The starting design is an 89-residue minibinder modelled with its second and third helices lying against a mostly helical patch of a bacterial cyclic nucleotide-binding domain-containing protein. Both the structures and the verdicts on whether a swap helps, harms or preserves binding come from computation, not measurement.

Target: MAEDDSGRQAPVDGADARALLAEIDLFRGLPPEHLERLIAIGKEREYAKNDTIFSEGDVGDTFYLILSGAVRISRIVPGMGEEALAVLRPPAYFGEMSLIDDDPRSATAIVHERCTLFEISRRDLEDLLFVDRDLAYELLWKFVRTLSRRLRATNDKMTFLATTGKF

Starting binder: MSDEFEDFDEEELEFAEELEEALEENGEEDPEEFIDYVEEELEEAVEDYVEKLDDDDSGDDEVREAYMKIIRLASIVKRILIKLEALIQ

This is the structural model for those sequences.
Amino acid sequence: MAEDDSGRQAPVDGADARALLAEIDLFRGLPPEHLERLIAIGKEREYAKNDTIFSEGDVGDTFYLILSGAVRISRIVPGMGEEALAVLRPPAYFGEMSLIDDDPRSATAIVHERCTLFEISRRDLEDLLFVDRDLAYELLWKFVRTLSRRLRATNDKMTFLATTGKF
Amino acid sequence: MSDEFEDFDEEELEFAEELEEALEENGEEDPEEFIDYVEEELEEAVEDYVEKLDDDDSGDDEVREAYMKIIRLASIVKRILIKLEALIQ
Repeated sequence: MAEDDSGRQAPVDGADARALLAEIDLFRGLPPEHLERLIAIGKEREYAKNDTIFSEGDVGDTFYLILSGAVRISRIVPGMGEEALAVLRPPAYFGEMSLIDDDPRSATAIVHERCTLFEISRRDLEDLLFVDRDLAYELLWKFVRTLSRRLRATNDKMTFLATTGKF
Repeated sequence: MSDEFEDFDEEELEFAEELEEALEENGEEDPEEFIDYVEEELEEAVEDYVEKLDDDDSGDDEVREAYMKIIRLASIVKRILIKLEALIQ
């Protein structure tokens, strides 16, 4: 089956930002009115390839959703340059610990392919949750579920490696 | 006095160490039950915060402390996740 290339890659403007937001695990299942409130406090920003979004060691206070393009998560190894840890593409996000993360960034985020990011600052989110109890409950609960899923996934992977690592 | 703040007190650091050890040492323990316990603690902290948001008698200090409890517990889990994920790499 021939792939229709027209239109799928052309809109890098985030025309489907709401649809992509709804597909992210952290936000999946939120009622539409809650998603609208999140969209209202965020902002879209475009980045060119190789722009630095943040560097290892920076104080982090922003949650990012990738609406288009790609972001490379890297560490800078002295004497060897950049070591890529991951390349993230829609639907993906990073910095989700911005609700609880006042630690310095543990890696550098660099634009891998021209991208549009949807950005929510921690302060703006906390202010929203302070006045919107229903959203606070829904979003914080999903955050808890996300942490639990990561714990389970990590534990399962460790068990798998231990079993097969008997090699 | 209680004016000296660290990012995490000694009890929180011990909780983090116990969580990490429970996930690494799992011969007889059921790690899923421990993860359920952690989830319940986080859920209770969220419910406490939301309840205080809706409570006219709760002061801003109480609401903020309830929020910070969520932040502290989740940060412990996050730090352990980062360590474990690095070991798997």

Below, residues numbered above 89 are the target's and the rest are the binder's. Helix 2 sets acidic side chains against target R133, R145 and R152, and nonpolar ones against L140, V144 and L151. Helix 3 reaches from F130 past I100 to M158. Each mutant is built on the best design so far, called the reference, and compared with it.

Problem: Would Y49D hurt how this binder sticks to the target?

Solution: Yes, it's predicted to hurt. Y49, on helix 2, rests against target L140. Aspartate makes no steady contact, the binder shifts, and V46 also leaves L140. A short, charged side chain is probably a poor partner for leucine.

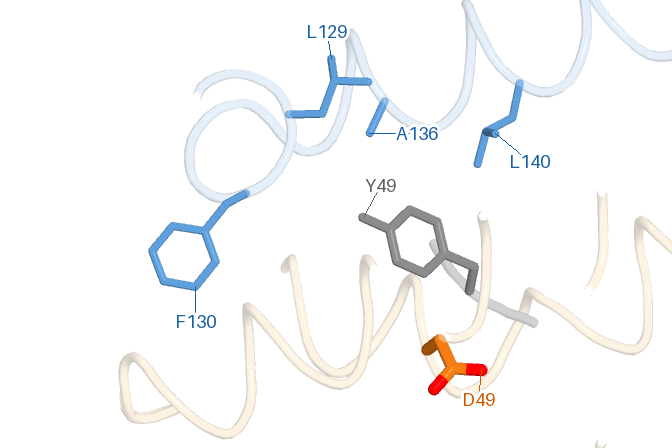
Y49D near target F130 and L140, with the old side chain gray, the new one orange and target residues blue. Only one of the repeated predictions is pictured each time, with dashes for its possible hydrogen bonds; only those that persist from model to model count as bonds in the text.

Problem: Would you expect E32D/E39L/E43L/V50L to loosen the binder's hold?

Solution: No, the predicted hold is about the same, so the reference stays. These helix 2 swaps give up salt bridges to target R145 and R152. In exchange, L39 reaches L151, L43 reaches V144, L50 meets A136 and W141, and D32 hydrogen-bonds to N155. The new packing may offset the lost charge pairs.

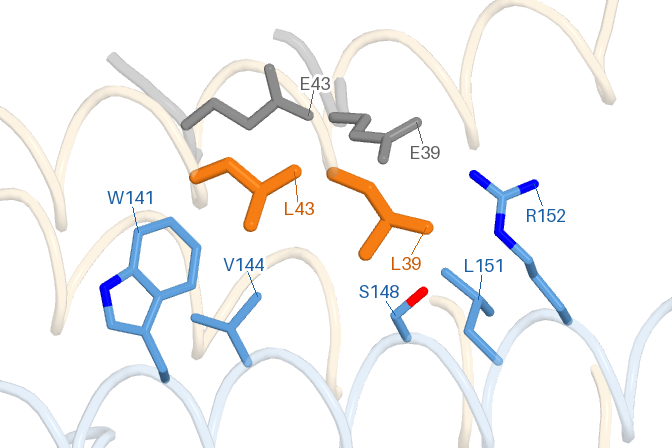
E39L and E43L with target W141, V144, L151 and R152, the old binder overlaid on the new pose.

Problem: True or false: N26S/I35V/R79K/L81Y changes binding very little.

Solution: False; predicted binding deteriorates. V35 and the loop residue S26 lose touch with target N155, and Y81 on helix 3 loses T154, while K79 preserves the salt bridge to D103. Thinner contact around T154 and N155 may be the cost, though no swap is isolated.

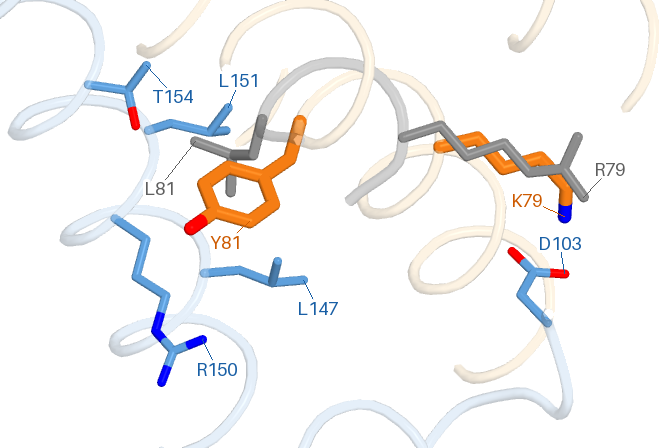
L81Y and R79K with target D103, R150, L151 and T154.

Problem: Should I prioritize E32D/V38I/E43T/D60N when choosing binders to make?

Solution: No, computed binding falls. I38 and N60 settle closer to target L151 and F130, but D32 and T43 lose the salt bridges to R152 and R145. Those bridges also vanished harmlessly in the leucine-rich mutant, so their loss may matter only when too little replaces them.

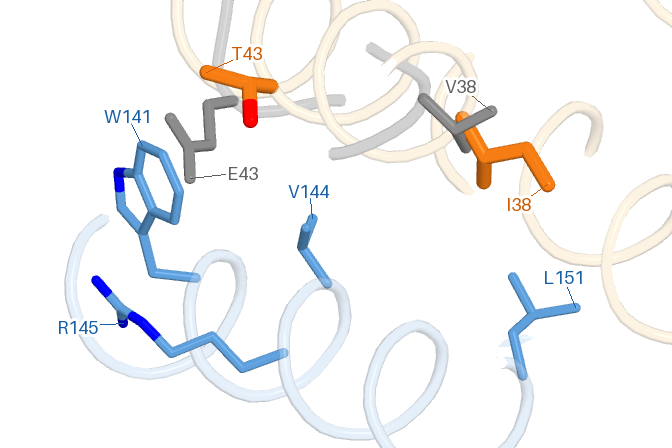
E43T and V38I with target W141, R145 and L151.

Problem: How does E32T/E47Q/L53A/L81F affect the thermodynamic favourability of binding?

Solution: It is predicted to drop sharply, and no reliable complex emerges. In the reference, E32 pairs with target R152, E47 grazes W141, L53 covers F130 and R133, and L81 sits against R150, L151 and T154. Shrinking one leucine and enlarging the other could spoil the fit at separate sites.

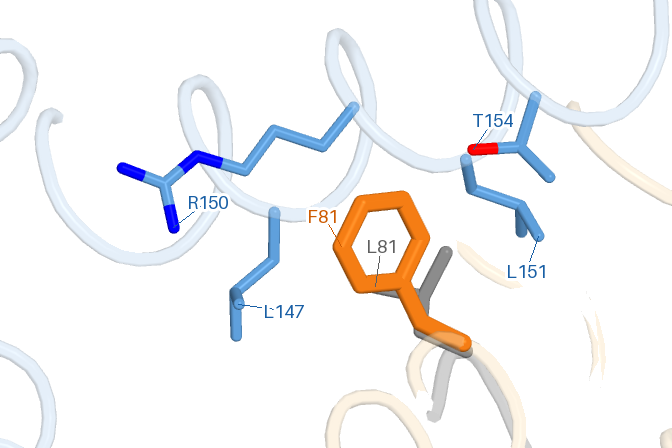
L81F with target L147, R150, L151 and T154.

Problem: Would I35T/E43K/L53R/D60E weaken the binder's grip?

Solution: Yes, in the model it does. T35 keeps target R152 but loses L151 and N155, and K43 gives up the bridge to R145. R53 hydrogen-bonds to the backbone of R133 but leaves F130, which E60 now touches. Less nonpolar cover and more positive charge plausibly suit this arginine-rich face badly.

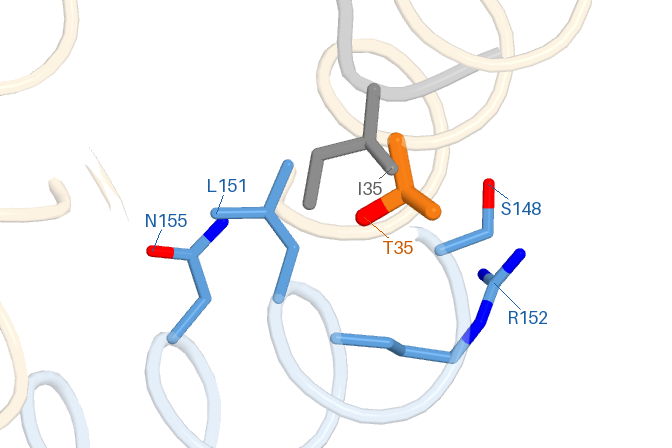
I35T with target L151, R152 and N155.

Problem: Would you expect Y67V to loosen the hold?

Solution: Yes, the predicted hold loosens greatly, leaving no trustworthy pose. Y67, on helix 3, lies against target E126. That modest contact hardly explains so large a loss, but valine is much shorter and less comfortable in a helix, so it may leave a gap or unsettle the binder itself.

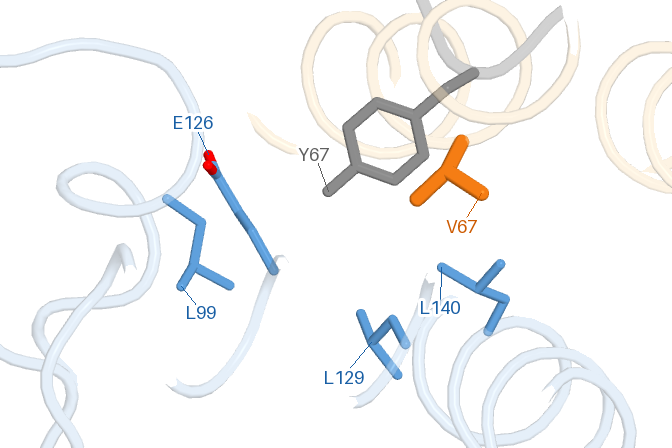
Y67V with target L99, E126, L129 and L140.

Problem: True or false: S75N/R79K/L84A/E85L makes little difference.

Solution: False; modelled binding gets worse. Along helix 3, N75 gains contact with target D101, but K79 no longer forms a salt bridge with D103. A84 keeps M158 and loses T154, which L85 only brushes, as the glutamate did. Either loss could contribute.

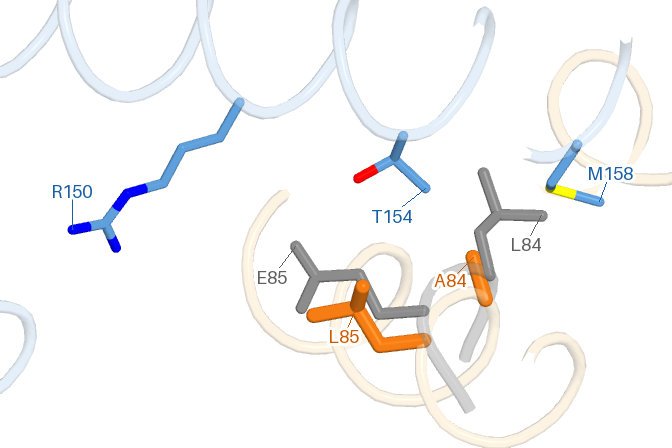
L84A and E85L with target R150, T154 and M158.

Problem: Should I prioritize Y49F?

Solution: Yes, predicted binding rises, and this mutant becomes the reference. F49 keeps the contact with target L140 and adds F130. Y67 also settles onto F130 and K78 pairs with D103, though E32 lets go of R152. Dropping the hydroxyl probably lets the ring fit a nonpolar site, which agrees with aspartate's poor showing here.

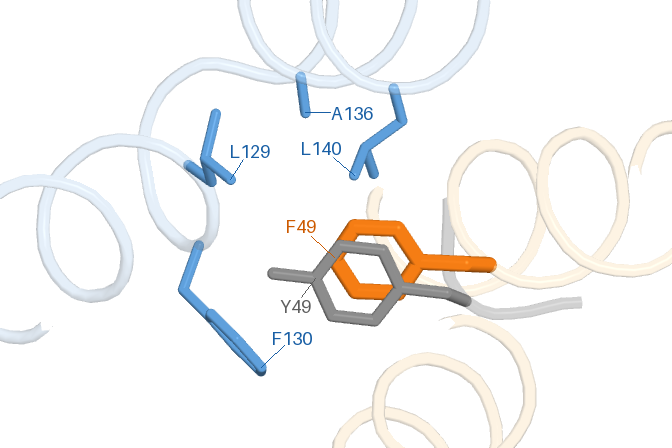
Y49F with target L129, F130, A136 and L140.

Problem: What does E28P do to the favourability of binding?

Solution: It goes down in the prediction. E28 sits in a loop with no lasting target contact. Proline just brushes target N155, while I35 loses its contact there. A stiffer loop may displace the start of helix 2.

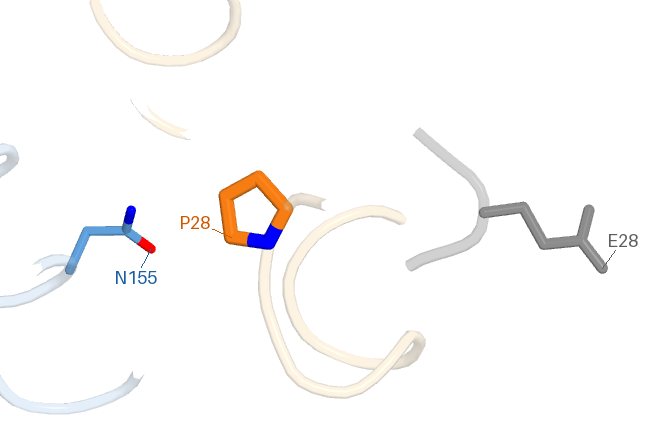
E28P near target N155, the old binder overlaid on the new pose.

Problem: Would E4K/L42K/E43P/R64L hurt binding?

Solution: Yes, it's predicted to hurt badly, with no dependable pose. E4 is off the interface, but L42, E43 and R64 touch target V144, W141 and F130, respectively. A charge facing V144 and a proline in the middle of helix 2 are both likely culprits.

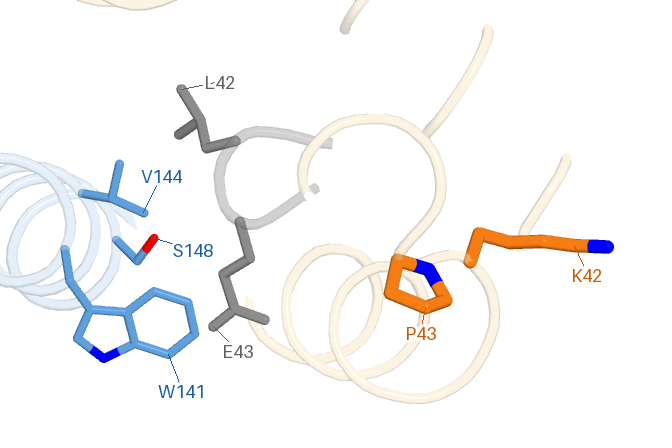
E43P and L42K with target W141, V144 and S148, the mutant overlaid on the reference pose.

Problem: Would you expect S75T to loosen the hold?

Solution: No, the computed hold is essentially unchanged, and the reference keeps its serine. S75, on helix 3, hydrogen-bonds to target D101, whereas threonine only grazes it. That bond appears dispensable.

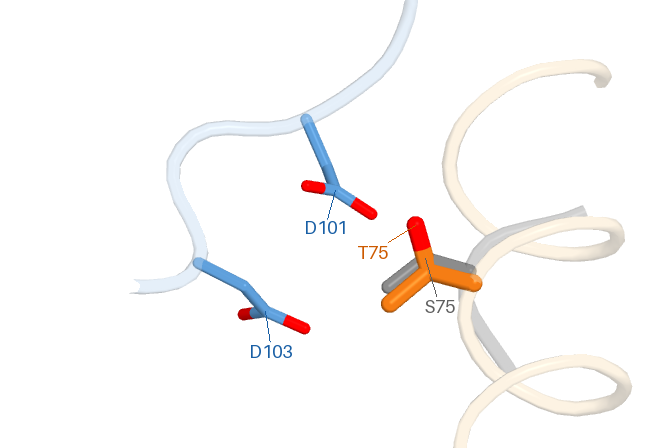
S75T with target D101 and D103.

Problem: True or false: V50Q/D54G/I71F/L81M leaves binding much as it was.

Solution: False; predicted binding deteriorates severely. Q50 leaves target R133, G54 loses the salt bridge to it, and M81 loses T154. F71 spreads from I100 onto D101 and D102, an acidic setting for a nonpolar ring. Glycine may also weaken helix 2, but the blame can't be divided.

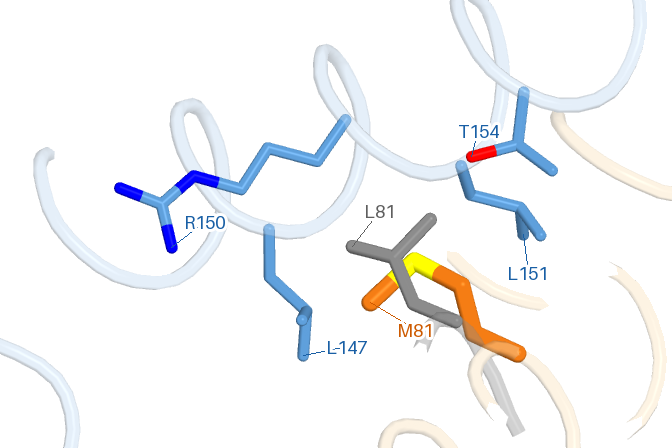
L81M with target L147, R150, L151 and T154.

Problem: Should I prioritize L42E/F49I/Y67L/I88D?

Solution: No, expected binding falls steeply, and the binder can't be placed with confidence. Acids replace nonpolar side chains facing target V144 and M158. The rings at 49 and 67, both against F130, go too, along with Y67's hydrogen bond to E126. Y67V already suggested that an aliphatic residue serves poorly at 67.

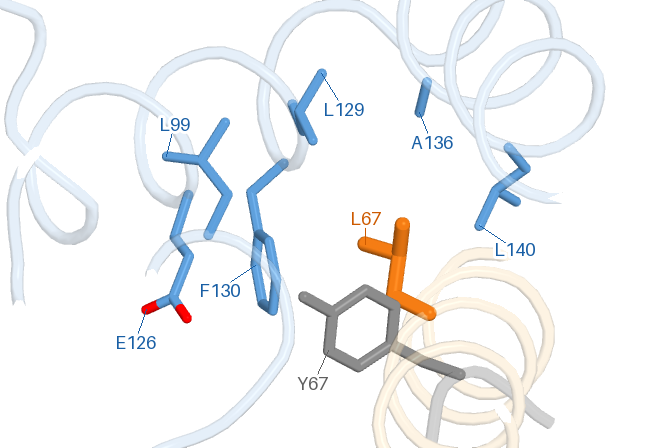
Y67L with target E126, L129, F130 and L140.

Problem: How does V63I affect the favourability of binding?

Solution: It is predicted to be largely unaffected, so the reference stands. Valine and isoleucine both lean on target F130 from helix 3, and the extra carbon finds no new partner.

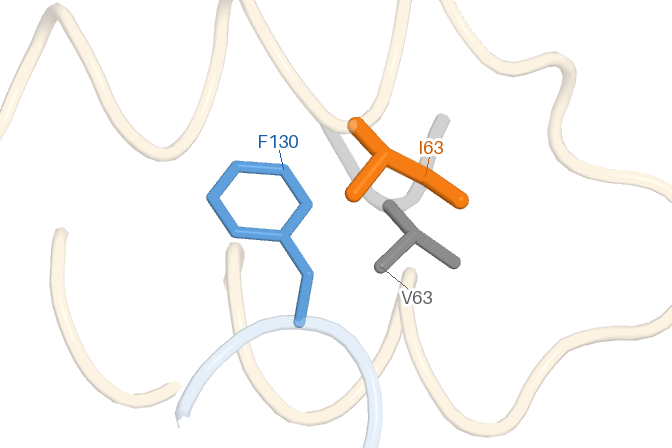
V63I with target F130.

Problem: Would D3E hurt how the binder sticks?

Solution: No, the model suggests no real effect, and the swap isn't kept. Position 3 lies in the N-terminal loop, where neither acid steadily touches the target.

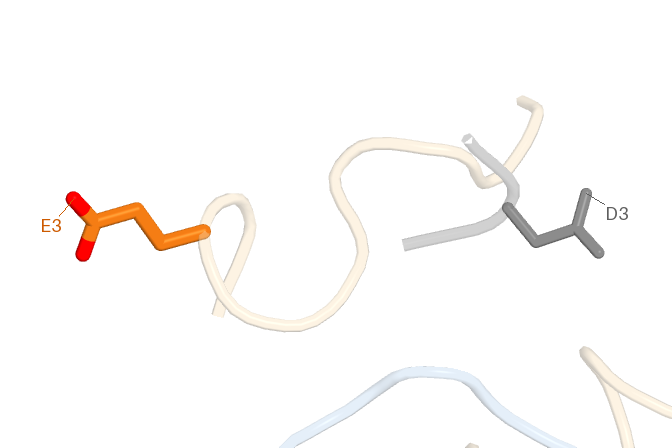
D3E, with the old binder overlaid on the new pose and no target residue near enough to draw.

Problem: Would you expect I70F/I76L/L81H/L87Q to loosen the hold?

Solution: No, it is predicted to tighten it, and all four helix 3 swaps enter the reference. I70 only skimmed target L140, but F70 presses against L140 and V144. H81 retains leucine's packing on R150 and L151 while hydrogen-bonding to T154 and the R150 backbone. Tyrosine and methionine here both lost T154, so histidine's size and polarity may suit the site.

Elsewhere, E32 regains R152 and E85 loses its bridge to R150. Positions 76 and 87 make no steady target contact before or after, making F70 and H81 the likelier contributors, though neither is tested alone.

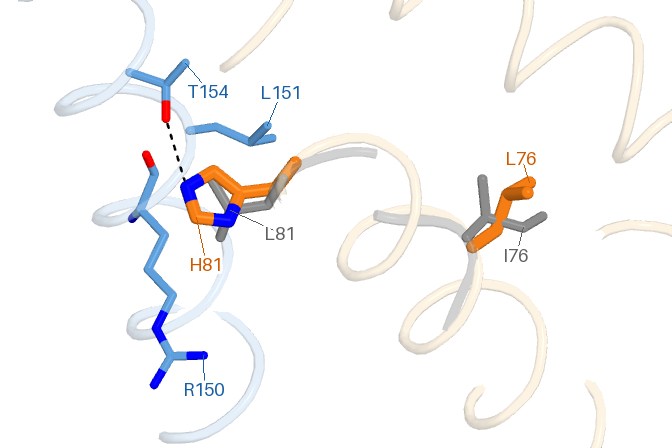
L81H and I76L with target R150, L151 and T154.

Problem: True or false: E47D/F70L/A74D/E85L changes binding very little.

Solution: False; computed binding is far worse, and no convincing pose remains. The swaps remove F70's ring from target L140 and V144, put a charge at 74 beside I100 and L147, and take away E85's hydrogen bond to T154 and salt bridge to K157. Any of these could matter, probably more than shortening E47, which only grazes Y137 and W141.

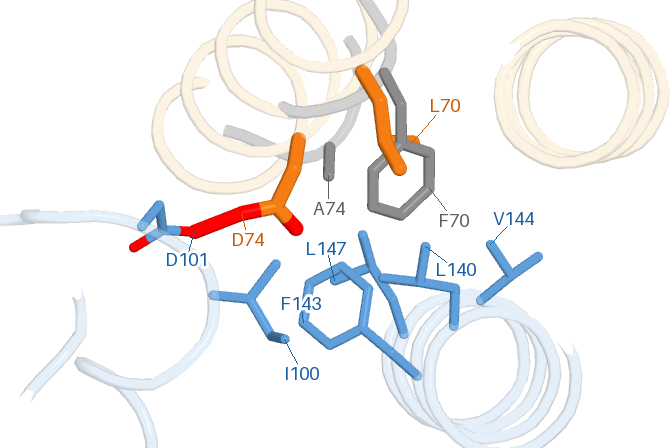
A74D and F70L with target I100, L140, V144 and L147.

The best design overall is the starting binder with Y49F/I70F/I76L/L81H/L87Q. It is predicted to bind far better than the start, with a confidently modelled interface.

Final binder: MSDEFEDFDEEELEFAEELEEALEENGEEDPEEFIDYVEEELEEAVEDFVEKLDDDDSGDDEVREAYMKFIRLASLVKRIHIKLEAQIQ

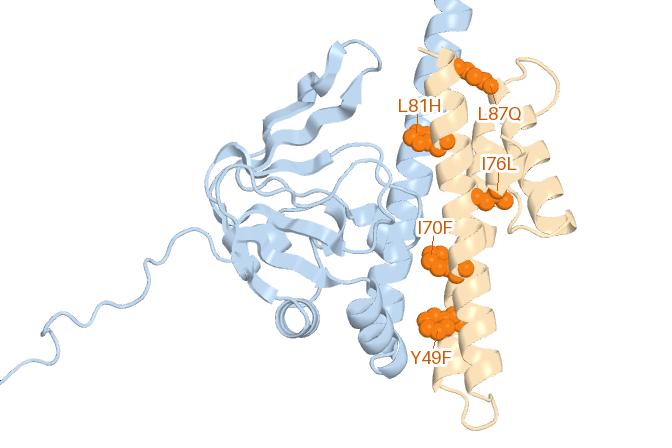
The final complex, with the target pale blue, the binder pale orange and the side chains that differ from the start as orange spheres.

The predictions favor a binder that covers target F130, L140 and V144 with nonpolar side chains, especially rings. Phenylalanine at 49 and tyrosine at 67 have the clearest support, since both positions are tested alone. Phenylalanine at 70 and a hydrogen-bonding histidine at 81, facing R150 and T154, are favored as part of a group. Nonpolar I35, L42, V50, L53 and I88 extend the packing.

Around that core, the best model pairs binder acids at 32, 36, 39, 54 and 85 with the target's arginines and K157, and sets K78 and R79 against its acidic D101 and D103. Some charge pairs appear exchangeable for packing, and conservative swaps at 3, 63 and 75 look neutral. The predictions argue against aspartate at 49, valine at 67 and proline at 28. Less directly, they also discourage charges at 42, 74 or 88, and proline or glycine within helix 2.